# Designing a binder for the His-His-Phe helix end of an SprT-like domain

The most distinctive residue of this site is a histidine, the second of two side by side, followed at once by a phenylalanine where a target helix gives way to a loop. It offers a binder an aromatic ring that can also hydrogen-bond, with greasy surface next door. The target is the SprT-like domain-containing protein from Sphingobacteriales, and the binder is a small helical protein of 94 residues. Structures and outcomes alike in this review were computed by models; none of them was measured in an experiment.

Target sequence: MRKQPAKMVKPANPKMDKTLKQKYKEDFAALTTLVNSFDPCGLIGSGAPPDEYDCLTHKLLSAVYNKKTLQELKDLVLHELTHHFAVLPDTATLEEPVKSRFYNNLNNLLAALENKFY

Starting design: DKAEKRKLIDEILALFAELLDAVAQGAPDAKQAKLRVRIVRIGKDSGPFADELQEVIKKAFKQYRKLRKKLKKGGFNVQEAKLLLYDLLESLLK

Computed backbone of the complex, before any changes:
């Protein structure tokens, strides 16, 4: 397999390529809005670049297209927060009400993903 | 009071300098993201300075976005980028 994601599809014909490209762009934009609203690291709210979560958004969209369960999507988010952003080591020591707020926000993201894509 | 705020600003400056170096060197996205998270944490966890430092950090990130673009294109001096960010933060603290 190439270094590129397996979902880098070769066009079958121009019309199909345009349709697939447009769907991806719309889905990515919608998911970007949801993930940036979730803003689990406070980066968007602090003025960090709006592309901060693009890596997470790409991974979530790929998981959605592969029909992963909501639990698998949750695990993906938590994994990325731990390893890409180094947040969960600090999150494991969170006290109420911050802990409940984080998981409520995460559940809201998962519900929005289910509503939009499932 | 004044000395504690200065210490926090110096920490923010050091992290932004490290972040600009990471950008210029093409460091992994995760390394850069972790530095940005650390900067945000200083602002949020600065006690009586939290409102002021969060606003300073927001303006610093706005400048950082412009500097990051220039550094990624190449031909822009990372030491100049650090000085521009330093000058911005110092001007915001008068």
């Amino acid at each position: 397999m190439r270094k590129q994601p397996a979902k880098m599809v070769k066009p079958a014909n121009p019309k199909m390529d345009k349709t697939l490209k447009q769907k991806y762009k719309e889905d990515f934009a919608a998911l970007t809005t949801l993930v940036n609203s979730f803003d689990p690291c406070g980066l968007i709210g602090s003025g960090a670049p709006p592309d901060e979560y693009d890596c997470l958004t790409h991974k979530l969209l790929s998981a959605v297209y592969n029909k992963k369960t909501l639990q698998e999507l949750k695990d993906l988010v938590l994994h990325e927060l731990t390893h890409h952003f180094a947040v969960l080591p600090d999150t494991a020591t969170l006290e109420e009400p911050v802990k409940s707020r984080f998981y409520n926000n995460l559940n809201n993201l998962l519900a929005a993903l289910e509503n939009k894509f499932y | 009071d004044k000395a504690e705020k200065r210490k926090l600003i110096d920490e923010i400056l050091a992290l932004f300098a490290e972040l600009l170096d990471a950008v210029a060197q093409g460091a992994p996205d995760a390394k850069q993201a972790k530095l940005r998270v650390r900067i945000v944490r200083i602002g949020k966890d600065s006690g009586p300075f939290a409102d002021e430092l969060q606003e300073v950090i927001k303006k610093a990130f706005k400048q950082y976005r412009k500097l990051r673009k220039k550094l990624k294109k190449g031909g822009f001096n990372v030491q100049e980028a650090k000085l521009l960010l330093y000058d911005l933060l110092e001007s915001l603290l008068k």

The histidine is the target's His84. In the starting model, the binder's helix 2 ran across it: Ala30 lay against His84, Ala33 against Phe85, and Lys34 against both and Ala86, with a hydrogen bond to the backbone of His83. Farther along, binder Arg36 formed a salt bridge with target Glu52, Val37 covered Cys41, Leu43 and Phe85, and Val40 met Ser46. The binder's helix 3 covered the neighboring loop. Lys58 and Phe61 sat on Ser46, with Phe61 reaching Gly47 and Ala48, while Tyr64, Arg65 and Arg68 lay on Pro49. Arg68 also formed a salt bridge with Asp51.

## The Pro49 loop and Ser46

The first mutant combined R41A on helix 2 with R65L and R68H on helix 3. It was strongly disfavored by the calculation, and the parent sequence stayed as it was. Before the change, Arg41 only grazed target Val87, whereas Arg65 and Arg68 both rested on Pro49 and Arg68 paired with Asp51. Afterward the model could not place these residues reliably against the target. Histidine carries positive charge less dependably than arginine, so a weaker pairing with Asp51 may have contributed, but the three substitutions were not separated.

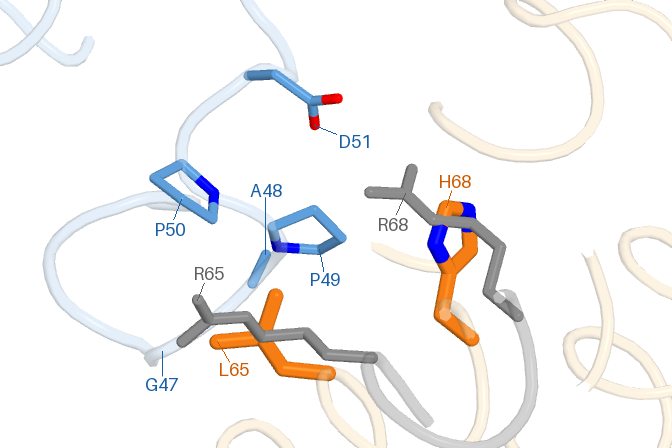
Close-up of R65L and R68H near target Gly47, Ala48, Pro49, Pro50 and Asp51, with the old side chains gray, the new ones orange and the target's residues blue. Throughout, dashed lines are the polar contacts of just the one model drawn; some don't hold up in repeat predictions, and the text doesn't count them.

The next mutant carried one substitution, I57T, on helix 3. Predicted affinity was far lower, and the parent sequence was kept. Ile57 had made only slight contact with target Ser46, and no dependable placement remained for Thr57. So small a contact does not account for so large a loss. Threonine is smaller and more polar than isoleucine, so the missing nonpolar bulk may have mattered in some way the contacts do not show.

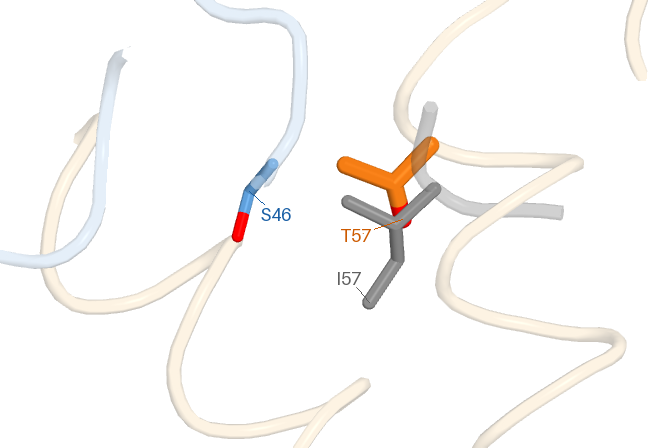
Close-up of I57T beside target Ser46.

A30G, Y64R and R68Q were then tried together. This mutant, too, was strongly disfavored by the calculation, and it was set aside. Ala30 had rested on His84, Tyr64 on Pro49, and Arg68 on Pro49 with its salt bridge to Asp51; none of the three replacements had a trustworthy position in the new model. Glutamine is neutral and cannot form a salt bridge with Asp51, which probably counted against the mutant. How much of the loss belonged to Gly30 or Arg64 cannot be told.

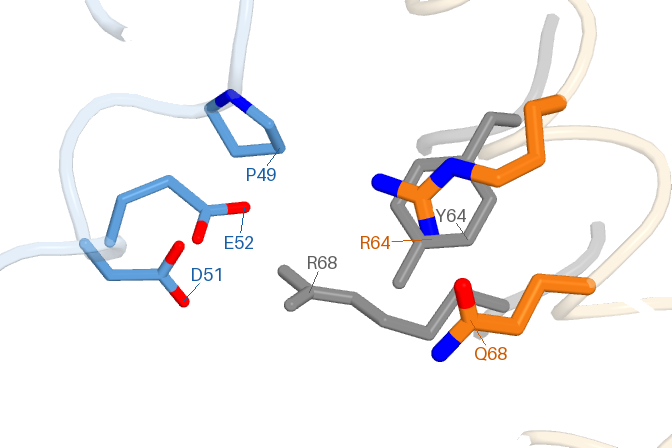
Close-up of Y64R and R68Q near target Pro49, Asp51 and Glu52.

Another mutant paired A30S with R65A. Predicted affinity was higher, a plain gain, and both substitutions passed into the parent sequence. Ser30 still lay against His84, and Ala65 still lay against Pro49 despite having lost the long, charged arginine side chain. The contacts therefore looked much as before and do not explain the improvement, nor is it clear which substitution supplied it. They do suggest that a small side chain at position 65 can be enough to meet the proline.

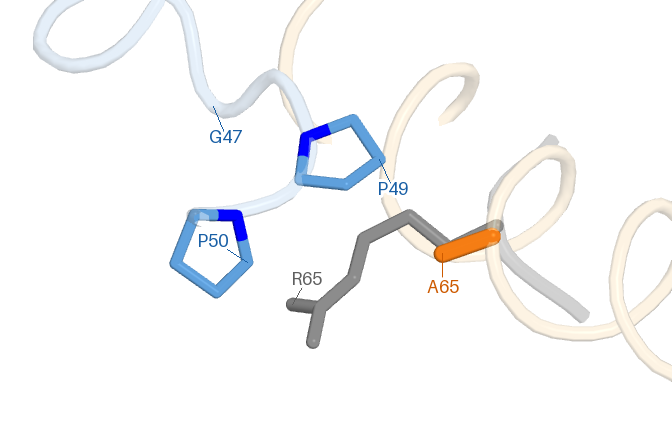
Close-up of R65A near target Gly47, Pro49 and Pro50.

## From His84 to the Gly42 edge

With Ser30 and Ala65 in place, A33S was tested alone on helix 2. It was favored by the calculation, again plainly, and Ser33 joined the parent sequence. Ala33 had packed against Phe85 and offered His84 no hydrogen bond. Ser33 kept the Phe85 contact and added a hydrogen bond to His84. The likely reason for the gain is the new hydroxyl: it gave the histidine a polar partner at almost no cost in size.

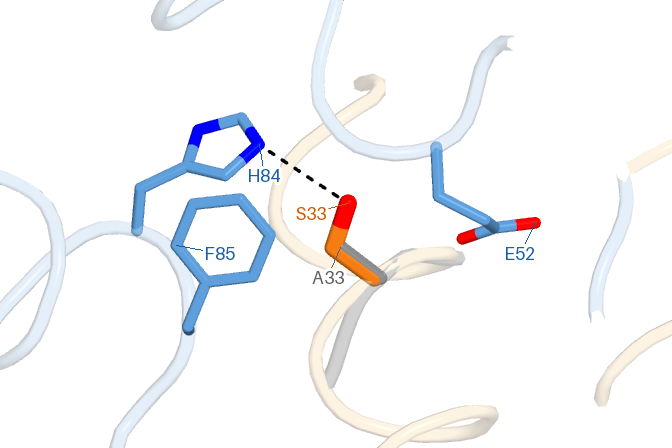
Close-up of A33S near target Glu52, His84 and Phe85.

K44I, near the end of helix 2, was combined with I57Y on helix 3. Predicted affinity was essentially unchanged, and the parent sequence was retained. Lys44 had only brushed Gly42 and Ser46, and Ile44 held no lasting contact with the target. Tyr57 touched Ser46 as lightly as Ile57 had. Around them, the binder's Gln54 gained a hydrogen bond to Ser46 while Lys58 lost its packing there, an exchange that may have balanced out. Unlike threonine, tyrosine kept a large, mostly nonpolar side chain at position 57.

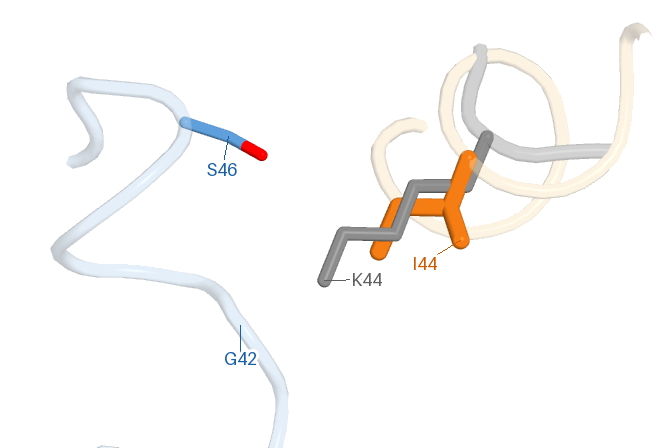
Close-up of K44I near target Gly42 and Ser46.

Position 44 was then changed alone, to the opposite charge, with K44E. The calculation showed no real difference, so the parent sequence was not replaced. Glu44 still grazed Gly42 but no longer touched Ser46. Neither of those target residues is charged, which may be why reversing the charge here mattered so little.

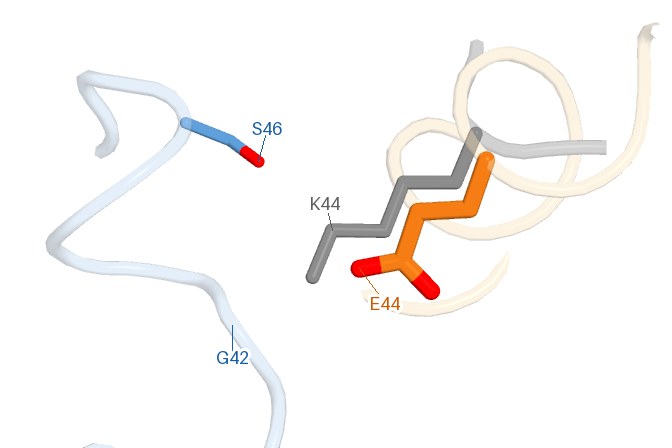
Close-up of K44E near target Gly42 and Ser46.

K34Q returned to the histidines. Predicted affinity was higher by a clear margin, and Gln34 became part of the parent sequence. Lys34 had hydrogen-bonded to the backbone of His83 while packing on His84, Phe85 and Ala86. Gln34 hydrogen-bonded to the backbone of both His83 and His84 and stayed packed on Phe85 and Ala86. A neutral amide probably suited this spot because it could serve the backbone without placing a full positive charge beside nonpolar neighbors.

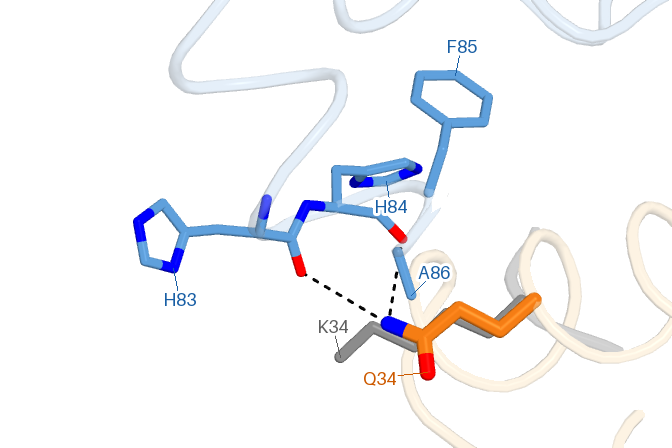
Close-up of K34Q near target His83, His84, Phe85 and Ala86.

## Helix 3, over Ser46 and away from it

K66D reversed a charge on helix 3. The result was level with the parent sequence, which was left alone. Neither Lys66 nor Asp66 had a lasting contact with the target, so a neutral outcome is unsurprising.

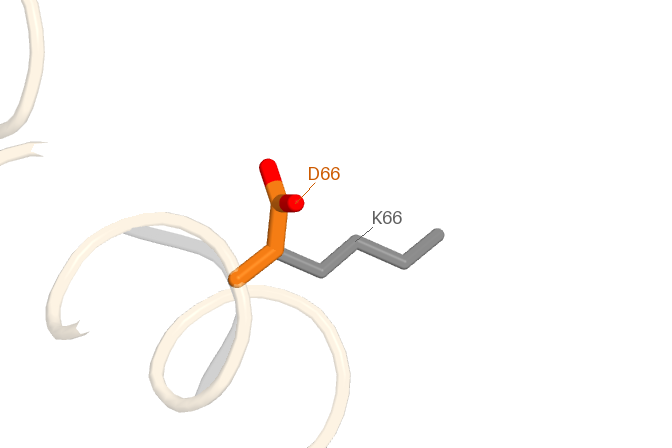
Close-up of K66D, with no target residue close enough to be drawn.

Q54M placed a nonpolar side chain near Ser46. Predicted affinity did not move appreciably, and the substitution was not carried forward. Gln54 had no steady contact in the parent model, whereas Met54 packed on Ser46. At the same time, the binder's Val40 lost its contact with Leu43. One contact gained and another lost may explain the flat result, and a small polar serine is in any case a modest partner for methionine.

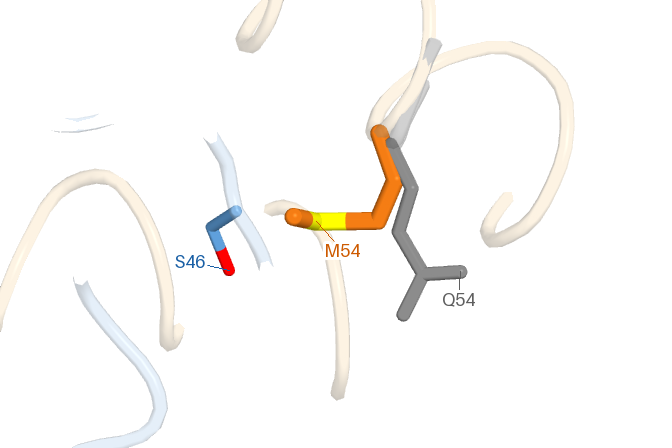
Close-up of Q54M beside target Ser46.

F49Y, at the start of helix 3, was also neutral in the calculation, leaving the parent sequence in place. Phe49 did not reach the target and neither did Tyr49, so the added hydroxyl had nothing on the target to meet.

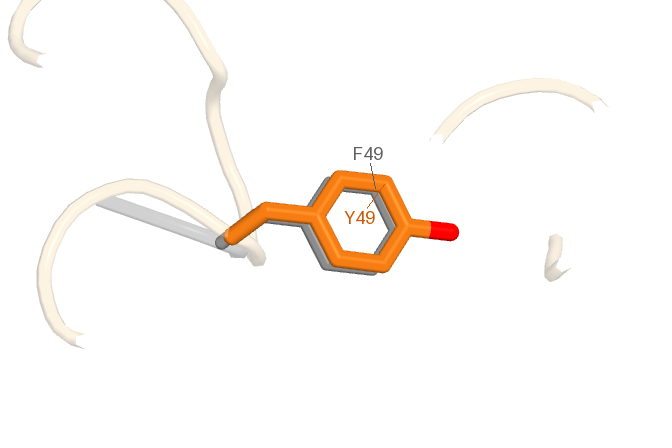
Close-up of F49Y, with no target residue close enough to be drawn.

K58E changed a residue that does touch the target. Even so, predicted affinity held steady, and Lys58 stayed in the parent sequence. Glu58 packed on Ser46 as Lys58 had, and Gln54 gained a hydrogen bond to the same serine. Since Ser46 is uncharged, the sign of the charge at position 58 was perhaps of little consequence.

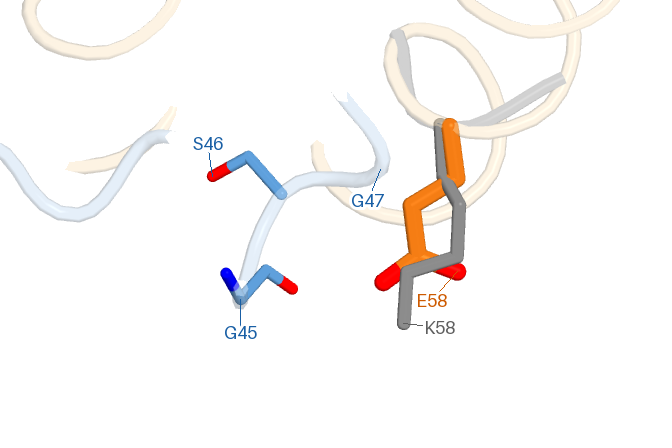
Close-up of K58E near target Gly45, Ser46 and Gly47.

Q54M came back alongside G75E, a substitution in a binder loop. Once more there was no meaningful change, and neither was adopted. Met54 again settled on Ser46 while Val40 let go of Leu43, the same trade as before. Residue 75 was clear of the target as glycine and as glutamate.

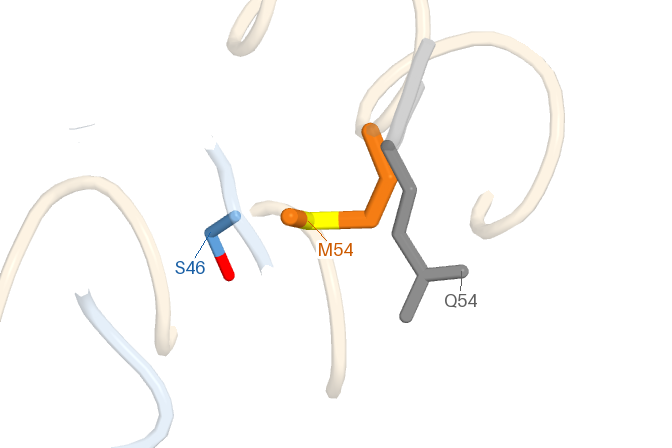
Close-up of Q54M, from the mutant that also carried G75E, beside target Ser46.

## Leu43, Phe85 and the helices behind

V37F and V40A were introduced together in the middle of helix 2. The mutant was strongly disfavored by the calculation and was discarded. Val37 had packed on Cys41, Leu43, Phe85 and Val87; Phe37 kept only Cys41 and Val87. Val40 had packed on Leu43 and Ser46, which Ala40 merely grazed. The damage spread: Ser33 lost its hydrogen bond to His84, Gln34 its bond to the His83 backbone, and Arg36 its packing on Glu52, while Ala65 gained contact with Pro49. One side chain had become bulkier and the other smaller, so the pair probably fitted this nonpolar patch less well, though neither change was tested alone.

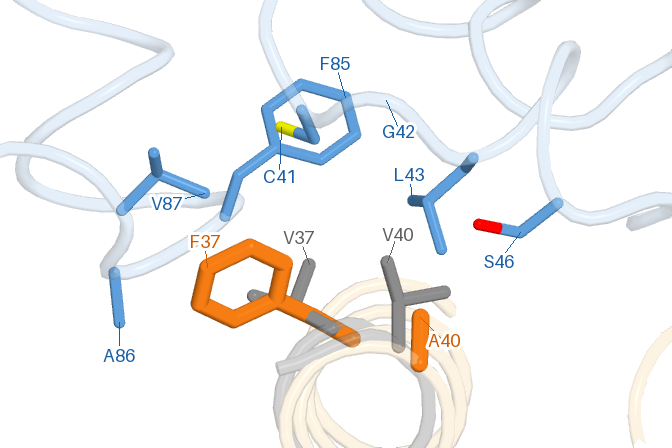
Close-up of V37F and V40A near target Cys41, Gly42, Leu43, Ser46, Phe85, Ala86 and Val87.

K31E, G43A and L85M were combined next, the first two on helix 2 and the last on helix 4. Predicted affinity was about the same, and the parent sequence stood. None of the three positions touched the target before or after. Val40 lost its contact with Leu43, evidently without a noticeable penalty.

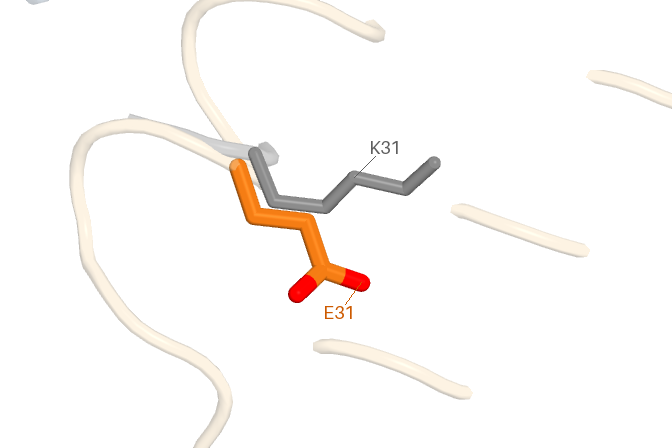
Close-up of K31E, with no target residue close enough to be drawn.

K5L and L19N on helix 1 were joined with L85M. This mutant was favored by the calculation, a plain improvement, and all three substitutions entered the parent sequence. Yet none of these residues met the target in either model, and Ser33 lost a hydrogen bond to Glu52. The contacts do not explain the gain. An effect within the binder itself is possible, but which substitution mattered is unknown.

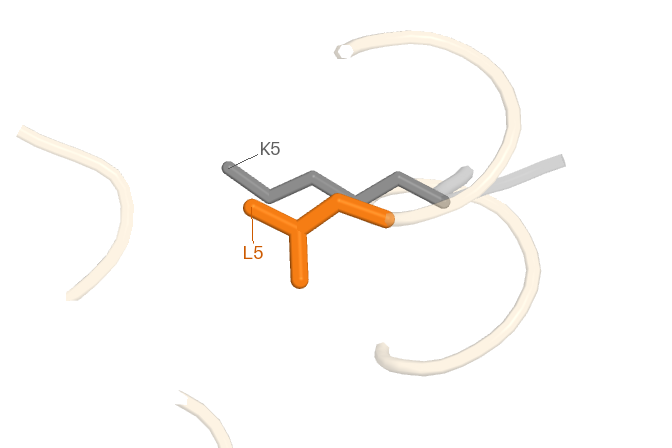
Close-up of K5L, with no target residue close enough to be drawn.

S33A was then combined with F61Y. Predicted affinity was much lower, and the parent sequence kept Ser33 and Phe61. Ala33 still packed on Phe85 but lost the hydrogen bond to His84, while Tyr61 held the same contacts with Ser46, Gly47 and Ala48 that Phe61 had made. The missing hydroxyl at position 33 is a likely contributor, although the pair leaves open how much the extra one at position 61 cost.

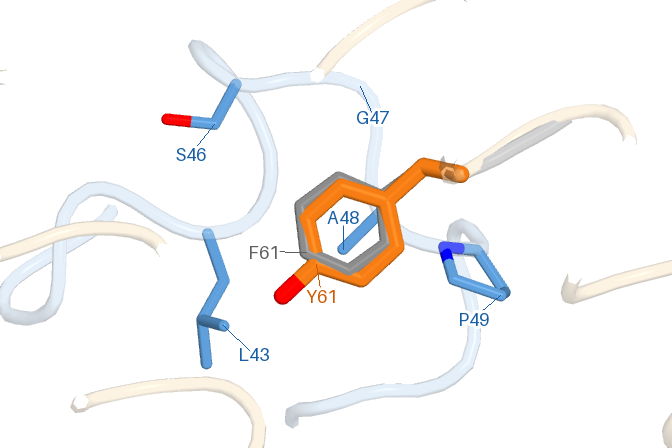
Close-up of F61Y near target Leu43, Ser46, Gly47, Ala48 and Pro49.

A24G, on helix 1, left predicted affinity where it was, and it was not carried forward. Residue 24 did not contact the target with either side chain. Lys58 lost its packing on Ser46, which again seemed to matter little.

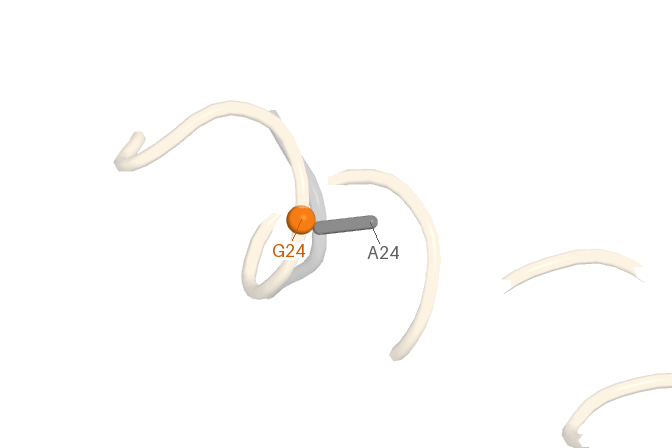
Close-up of A24G, with no target residue close enough to be drawn.

L20I, also on helix 1, proved just as neutral, so Leu20 was retained. Both side chains are nonpolar and similar in size, and neither reached the target.

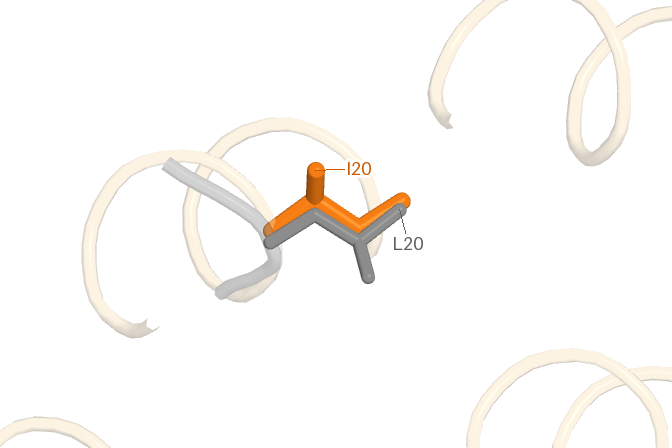
Close-up of L20I, with no target residue close enough to be drawn.

## The best design overall

The best design was the parent sequence as it then stood, carrying K5L, L19N, A30S, A33S, K34Q, R65A and L85M. Its predicted affinity was far higher than that of the starting design.

Final design: DKAELRKLIDEILALFAENLDAVAQGAPDSKQSQLRVRIVRIGKDSGPFADELQEVIKKAFKQYAKLRKKLKKGGFNVQEAKLLMYDLLESLLK

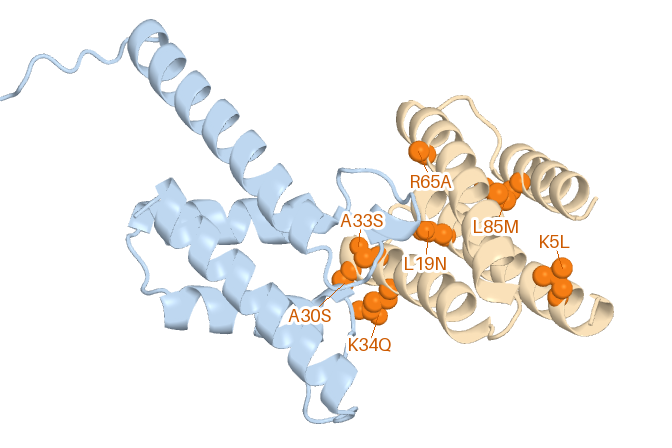
The whole final complex, with the target pale blue, the binder pale orange and the side chains that differ from the start shown as orange spheres.

## What this target wants from a binder

The predictions favor a small, polar-capable helix face over His84 and Phe85. Serine at position 33 has the clearest support: it was favored when introduced alone, and its removal accompanied a large loss, albeit together with F61Y. Glutamine at 34 was also favored on its own, pairing neutral hydrogen bonding to the histidine backbone with packing on Phe85 and Ala86. Serine at 30 was accepted alongside R65A, so its own share is unknown.

Beside them, the nonpolar patch of Cys41, Leu43 and Phe85 was served by valines at 37 and 40. Changing both at once was costly, so the safer course is to keep them, or to vary them one at a time. Arg36, paired with Glu52, was never varied; its opposite charge is a sensible reason to leave it.

On the loop, Phe61 covers Ser46, Gly47 and Ala48, and Tyr64 covers Pro49. Their replacements appeared only in disfavored combinations, which argues for caution rather than proof. The same holds for Arg68, whose positive charge answers Asp51: both mutants lacking it fared far worse, but each carried other substitutions. Position 65 can be as small as alanine.

Threonine at 57 should be avoided, even though the contacts do not say why; a tyrosine there, tested with K44I, was neutral. Positions 44, 54 and 58, around Ser46, tolerated quite different side chains and offered no gain. Away from the target, most substitutions were neutral, yet the combined K5L, L19N and L85M was favored, so the supporting helices deserve some attention once the contact face is settled.